Target, an inclusion body protein from Bacteroidota (possibly one domain of it): MSSVKTVMLAAASTPQTQIGIALDTAYLESLPPGTQPSTGIYMIDNRAQLGSKNEGQMELSTVCFAGDRVGWYLVPIDPTRGDTVQITGFNVSSGNVFAGSSGYPQPTTNLAYWIGRAVNAGSQTYQVQILLTDSSGSKYFINWDPYITCK

Starting binder, a 92-residue minibinder: DVFDEALKKIEKILKKAGLDSPKTLKIVKSQFSALKKVVESADDDDEDQAEVSHKFFVVEKIIVVKIRKDGGSVETGNKAADVLFDLKEEVN

The predicted pose of the binder on its target:
Amino acid sequence: MSSVKTVMLAAASTPQTQIGIALDTAYLESLPPGTQPSTGIYMIDNRAQLGSKNEGQMELSTVCFAGDRVGWYLVPIDPTRGDTVQITGFNVSSGNVFAGSSGYPQPTTNLAYWIGRAVNAGSQTYQVQILLTDSSGSKYFINWDPYITCK
Amino acid sequence: DVFDEALKKIEKILKKAGLDSPKTLKIVKSQFSALKKVVESADDDDEDQAEVSHKFFVVEKIIVVKIRKDGGSVETGNKAADVLFDLKEEVN
């Protein structure tokens, strides 16, 4: 009974804007060193009804509201390969949507799951920075620049 | 357990639609295993519960997108999404 009540309170704190990032790790690991991927990274959000564009693409353009908590969850498409995936950071300096210590995306205890807050209205690109580690310990640092519009 | 039951439902949906390739089944089974780990390791704090909710969202979309890319109908995708929704309700 108390655990059910506690779970309901925790669920109420779920980020309003949820961004998922699915990785084709087999493909990304097959690329020559220094290659900027043009596919193998599939971004989705729960905001298509509000005007998000490019669902399923690297250049997802997310629409959110000022005050939203924004979550990013990085998931390998095939989790049996022994890969690990984690976000290592963001570059949000091209705008003010995530301004300040209260807005800048922060890691949870799961480095594949980060939460920020859209504090200011505006449109900007931002950079997602990730580390993919294969089963032999080889490391692949990848970044790309999706979009966000905070209303 | 409820994860095994939900997985069997997904596998049946895929089989009826002709989308049950060995690679697809492996991916789906692995996503369910990863989801189960997240749910079972989650504490009652806000961060863990937000992660559970978000993981369900991503797993659902991975499966639905795979169904549609493989030529499955919107209806087949919706049936799979319903299984994930019911599972989420059962583990809350």

The site is a face of the target's strands, bordered by loops. The binder's helix 3 lies across strand residues including Q18, I44, Y73, V75 and Y113, while its helix 2 meets the target loop from I77 to T80. All structures and changes in binding described here come from computation, with none measured.

## Step 1: S53A

Problem: What does S53A do in the binder's helix 3?

Solution: Predicted affinity decreases sharply, and the model cannot place the variant reliably. S53 only grazes the target's T14 and Q18, so its contacts hardly explain so large an effect. Its hydroxyl may suit these polar neighbours. The starting design remains the running best.

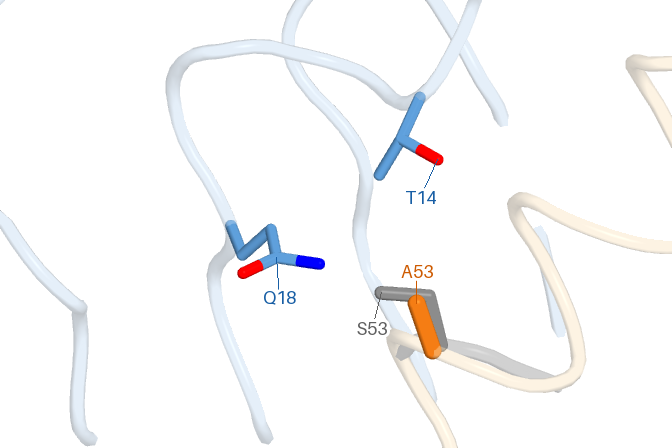
S53A overlaid on the earlier pose near target T14 and Q18, with the old side chain gray, the new one orange and target residues blue. Each close-up shows one of several predicted models, with close polar atoms joined by dashes; a bond that most other predictions lack is treated as absent in the text.

## Step 2: V58I

Problem: How does V58I, further along helix 3, affect the design?

Solution: The binder is much more likely to bind, by the model. V58 rests against the target's V75, and isoleucine keeps that contact while also reaching G20. Glycine has no side chain, so the added carbon probably fills a hollow over the strand. V58I is carried forward in the running best.

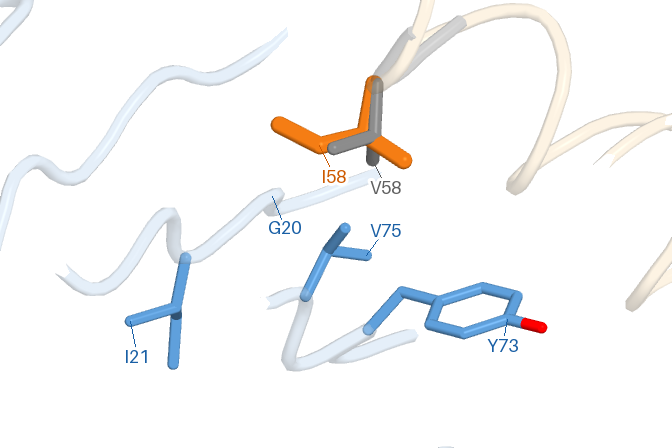
V58I with target G20, I21, Y73 and V75.

## Step 3: E51F

Problem: What follows from E51F, an aromatic substitution in helix 3?

Solution: There is a large decrease in predicted affinity, and no dependable pose. The binder's E51 hydrogen bonds to the target's Y73 and N110 and lies against both, as well as Y113. Phenylalanine cannot make those bonds, which likely outweighs any benefit from a ring among tyrosines.

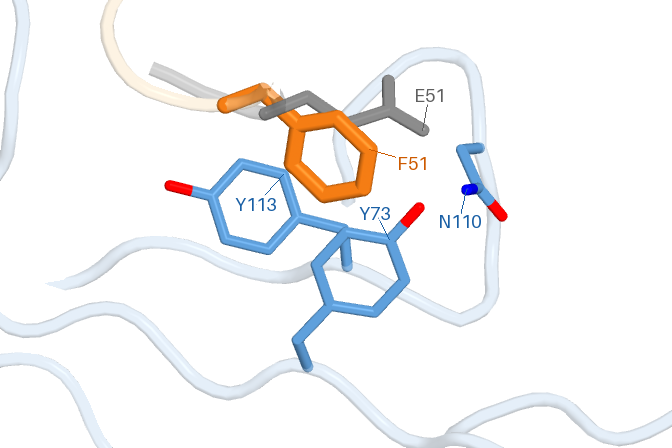
E51F overlaid on the earlier pose, with target Y73, N110 and Y113.

## Step 4: E51M

Problem: How does E51M fare at the same position?

Solution: By the model, binding is far less likely, and placement is again uncertain. Methionine is flexible and close to glutamate in size, but has no carboxylate for the target's Y73 and N110. Together, the two substitutions suggest that hydrogen bonding matters here more than bulk.

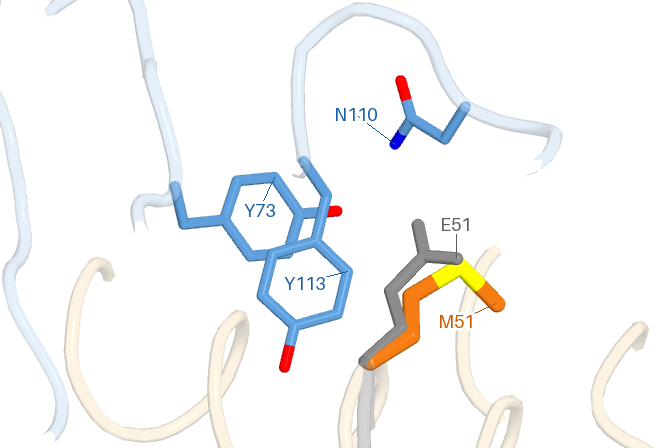
E51M overlaid on the earlier pose, with target Y73, N110 and Y113.

## Step 5: I62F

Problem: What is the effect of I62F, later in helix 3?

Solution: Predicted affinity decreases steeply, leaving the binder's position in doubt. I62 sits against the target's A22 and V75, a small nonpolar patch. Phenylalanine is hydrophobic too, but its broad, rigid ring may not fit.

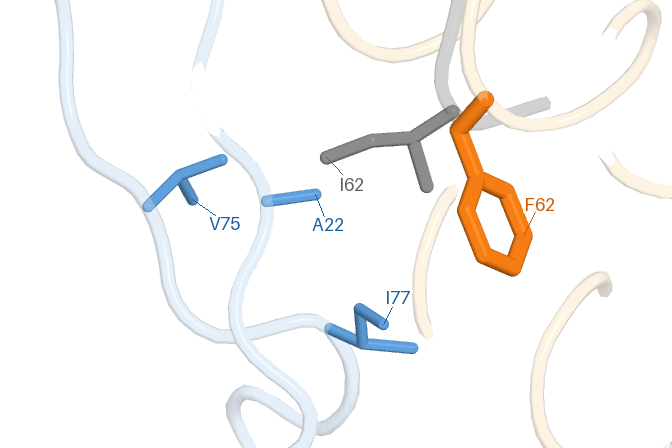
I62F with target A22, V75 and I77.

## Step 6: S30D

Problem: What does S30D do in the binder's helix 2?

Solution: The model makes this variant much less likely to bind and finds no convincing pose. S30 touches the target's P79. Aspartate plausibly crowds that loop, and would bring negative charge near the target's D78.

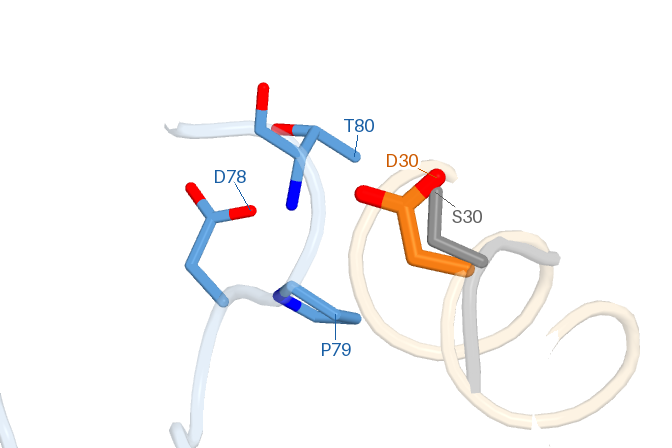
S30D overlaid on the earlier pose, with target D78, P79 and T80.

## Step 7: A50G

Problem: What happens when A50G removes a methyl group from helix 3?

Solution: A large decrease in predicted affinity follows. In the running best, A50 nestles against the target's Y113 and hydrogen bonds to it through its own backbone. Glycine keeps the bond but loses the packing, and the binder's F57 parts from target Q18. The methyl probably helps seat the helix, which glycine may also make less stable.

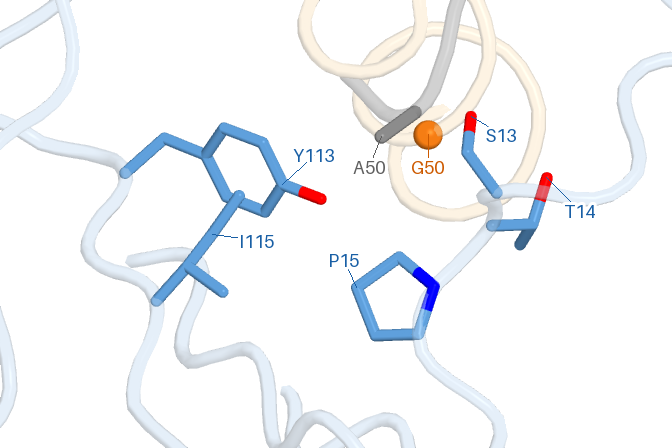
A50G with target S13, T14, P15 and Y113.

## Step 8: S30G

Problem: What happens when S30G removes a side chain from helix 2?

Solution: Predicted affinity increases greatly. Serine presses on the target's P79, whereas glycine only brushes P79 and T80. Meanwhile the binder's K26 gains a salt bridge to target D78 and a hydrogen bond to T80. Clearing position 30 seems to let the helix settle against the loop, which also fits the result with the larger aspartate. The running best now carries V58I and S30G.

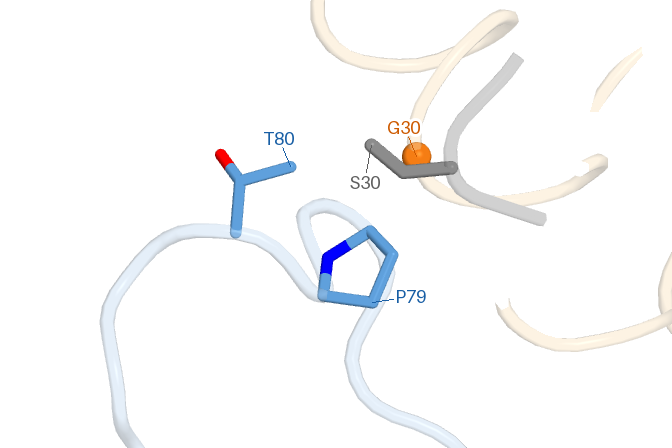
S30G with target P79 and T80.

## Step 9: F57K

Problem: How does the design respond to F57K in helix 3?

Solution: It is far less likely to bind, by the model, and the pose moves. F57 covers the target's Q18, I44, D45 and N46, while lysine scarcely reaches I44. The binder's K23 now pairs with target D78, and H54 finds I44 and D45, but K26 loses its bonds to D78 and T80, and E47 leaves T108. The ring appears to help anchor the whole arrangement.

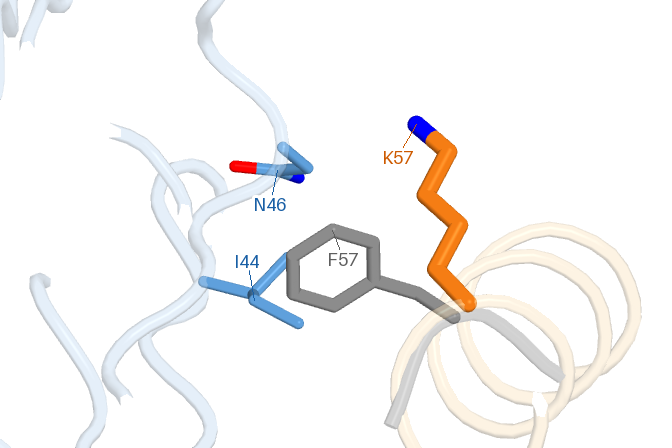
F57K with target I44 and N46, the old binder overlaid on the new pose.

## Step 10: I62K

Problem: What comes of I62K, which puts a charge on helix 3?

Solution: Predicted affinity decreases heavily, with no trustworthy pose. The target's A22 and V75, which isoleucine touches, offer no partner for a charge. Taken with I62F, this suggests that the patch needs a side chain both nonpolar and compact.

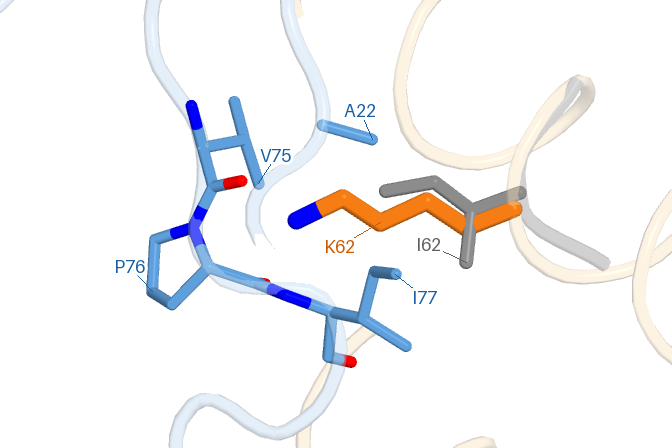
I62K overlaid on the earlier pose, with target A22, V75, P76 and I77.

## Step 11: F57L

Problem: How does F57L, exchanging an aromatic side chain for an aliphatic one, turn out?

Solution: Binding becomes much less likely in the model. Leucine retains the target's Q18 and I44 but misses D45 and N46, and the binder's I62 loses touch with V75. Hydrophobicity alone seems insufficient without the ring's flat breadth.

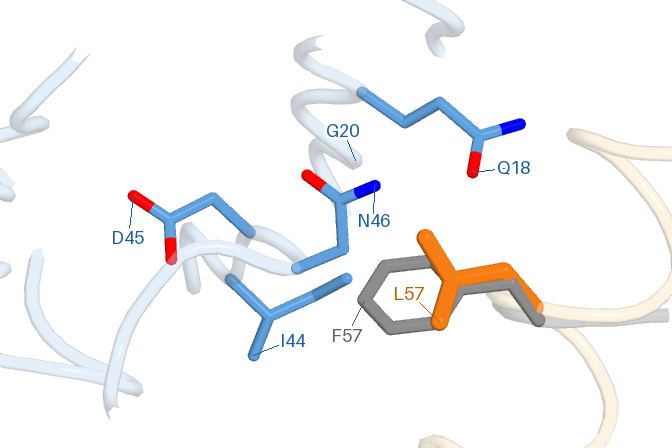
F57L with target Q18, G20, I44, D45 and N46.

## Step 12: K55E

Problem: What does the charge reversal K55E do in helix 3?

Solution: It brings a steep decrease in predicted affinity, and the model cannot settle on a pose. K55 lies against the target's Y73, and lysine's long chain and positive tip suit an aromatic ring. Glutamate is shorter and may also repel the binder's own E51, a helical turn away.

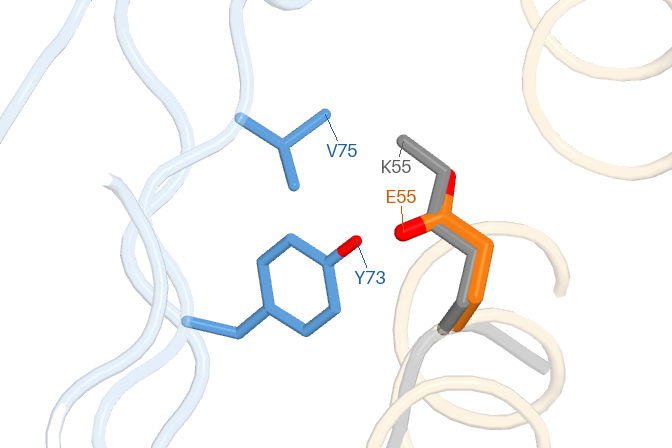
K55E overlaid on the earlier pose, with target Y73 and V75.

## Step 13: V65L

Problem: What is the effect of V65L, toward the end of helix 3?

Solution: Predicted affinity increases. Valine makes only a glancing contact with the target's I44. The longer leucine reaches Y42, and the binder's K69 comes to rest on that tyrosine too, so the gain probably comes from extending the packed surface. V65L joins V58I and S30G in the running best.

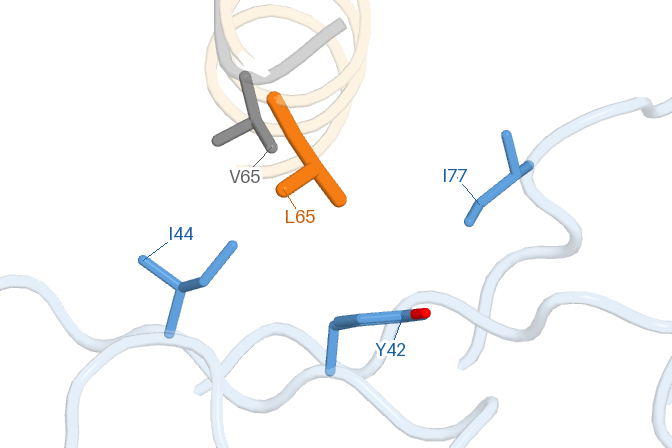
V65L with target Y42, I44 and I77.

## Step 14: A50V

Problem: How does A50V, adding a branched side chain to helix 3, compare?

Solution: The variant is less likely to bind, by the model. A50 here touches the target's T14 and makes its backbone hydrogen bond to Y113, while valine instead presses on S13, P15 and Y113. The binder's E47 and E51 find new contacts, but E51 loses its packing on target N110, S53 its hydrogen bond to Q18, and K26 its packing on T80. Given A50G as well, this space seems sized for a methyl group.

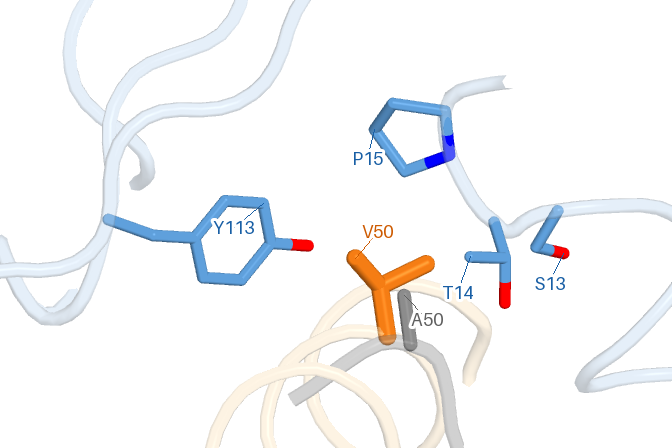
A50V with target S13, T14, P15 and Y113.

## Step 15: I27L

Problem: What happens with I27L, a swap of isomers in helix 2?

Solution: Predicted affinity decreases. Isoleucine contacts the target's I77 and D78, but leucine keeps only I77, and the salt bridge from the binder's K26 to D78 disappears. The position of the branch apparently helps align the helix with the loop.

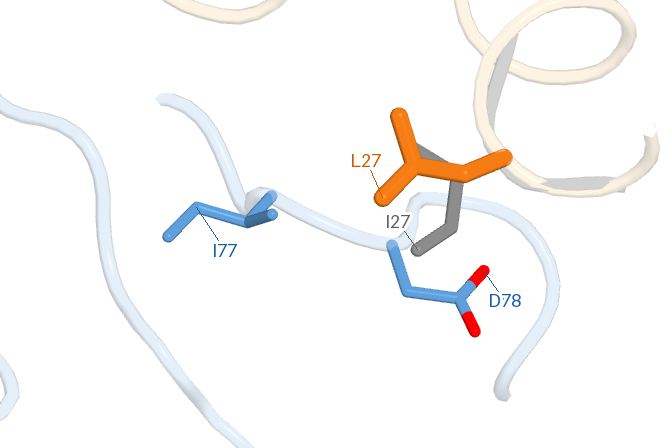
I27L with target I77 and D78.

## Step 16: K26W

Problem: What does the neighbouring substitution K26W do?

Solution: The model rates binding far less likely and gives no reliable placement. K26 forms a salt bridge with the target's D78, and both touches and hydrogen bonds to T80. Tryptophan cannot supply the charge and may be too bulky for this polar spot.

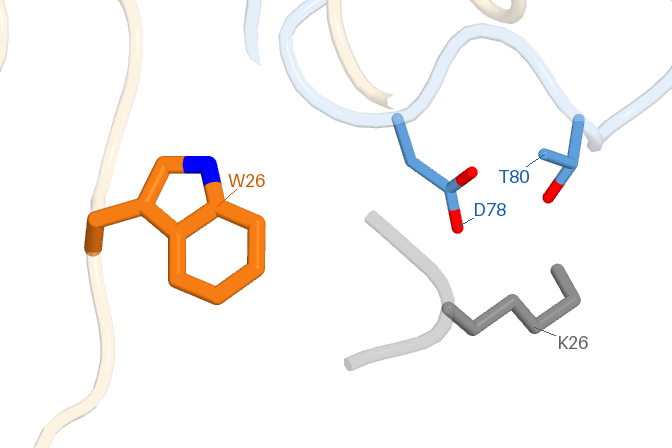
K26W overlaid on the earlier pose, with target D78 and T80.

## Step 17: H54W

Problem: How does H54W, enlarging a ring in helix 3, affect the design?

Solution: The decrease in predicted affinity is large. H54 sits among the target's Q18, I19, G71, W72, Y73 and Y113, and hydrogen bonds to the I19 backbone. Tryptophan reaches P15 but gives up Y113 and I19, including that bond. Although the binder's E47 and E51 gain contacts elsewhere, E51 loses its hydrogen bond to Y73 and its packing on N110. The larger ring probably overfills the pocket and disturbs its neighbours.

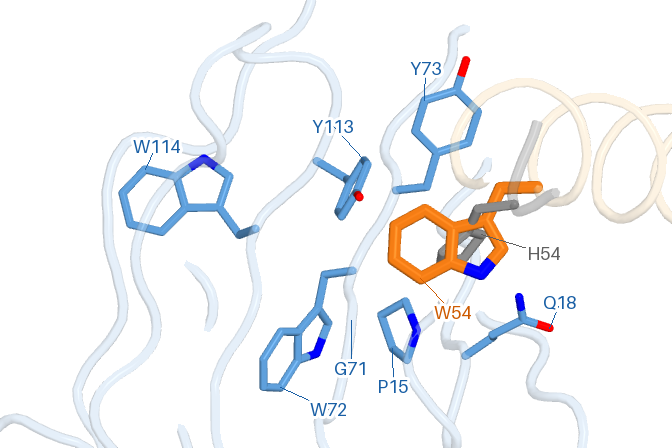
H54W with target P15, Q18, G71, W72, Y73 and Y113.

## Step 18: F57M

Problem: What follows from F57M, a flexible sulfur-containing substitution in helix 3?

Solution: By the model, the design is less likely to bind. Methionine keeps the target's Q18 but not I44, D45 or N46. The binder's I62 also loses V75 and I77, and K26 its packing on T80. Like lysine and leucine, methionine seems unable to cover the ring's footprint, though the contacts do not explain its milder penalty.

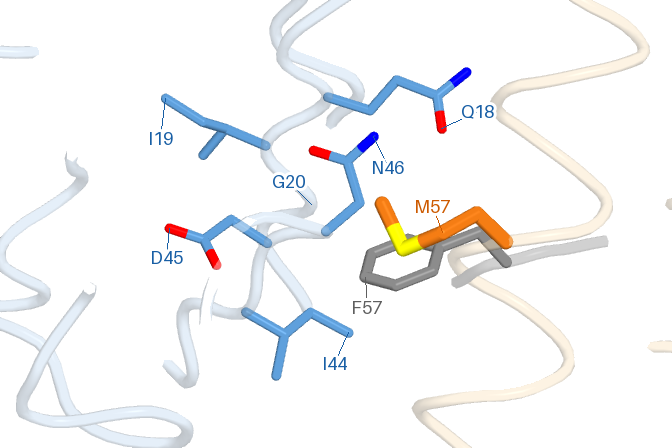
F57M with target Q18, I44, D45 and N46.

## The resulting design

The best design overall comes from step 13 and carries S30G, V58I and V65L. Its predicted affinity is far higher than the starting binder's, and the model is confident about its interface.

Final sequence: DVFDEALKKIEKILKKAGLDSPKTLKIVKGQFSALKKVVESADDDDEDQAEVSHKFFIVEKIIVLKIRKDGGSVETGNKAADVLFDLKEEVN

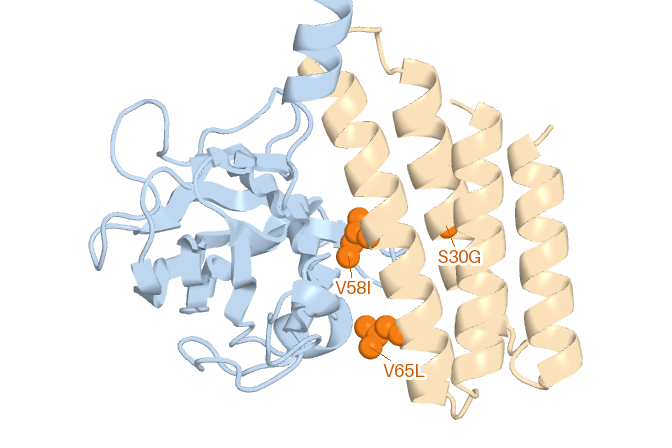
The whole final complex, with the target pale blue, the binder pale orange and side chains that differ from the start as orange spheres.

## What this target wants

The predictions favor a helix 3 that matches the target's strands closely. At its centre, the binder's H54 fills a pocket and bonds to the I19 backbone, and F57 spreads a flat ring over Q18 and I44 to N46. Around the target's Y73, they favor hydrogen-bonding glutamate at binder position 51 and lysine at 55, with small side chains nearby: alanine at 50 and serine at 53. Further along, they favor branched nonpolar residues, with I58 over target G20 and V75, I62 on A22, V75 and I77, and L65 reaching Y42.

On the binder's helix 2, the preferred arrangement has K26 pairing with target D78 and T80, I27 against I77 and D78, and glycine at 30 leaving room by P79.

The predictions argue against larger rings at binder positions 54 and 62, charge at 57 or 62, acids at 30 or 55, and hydrophobic replacements for K26 or E51. Even conservative changes at 27, 50 and 53 lower predicted affinity. Modest extra bulk is favored at 58 and 65, where it reaches more of the target's surface.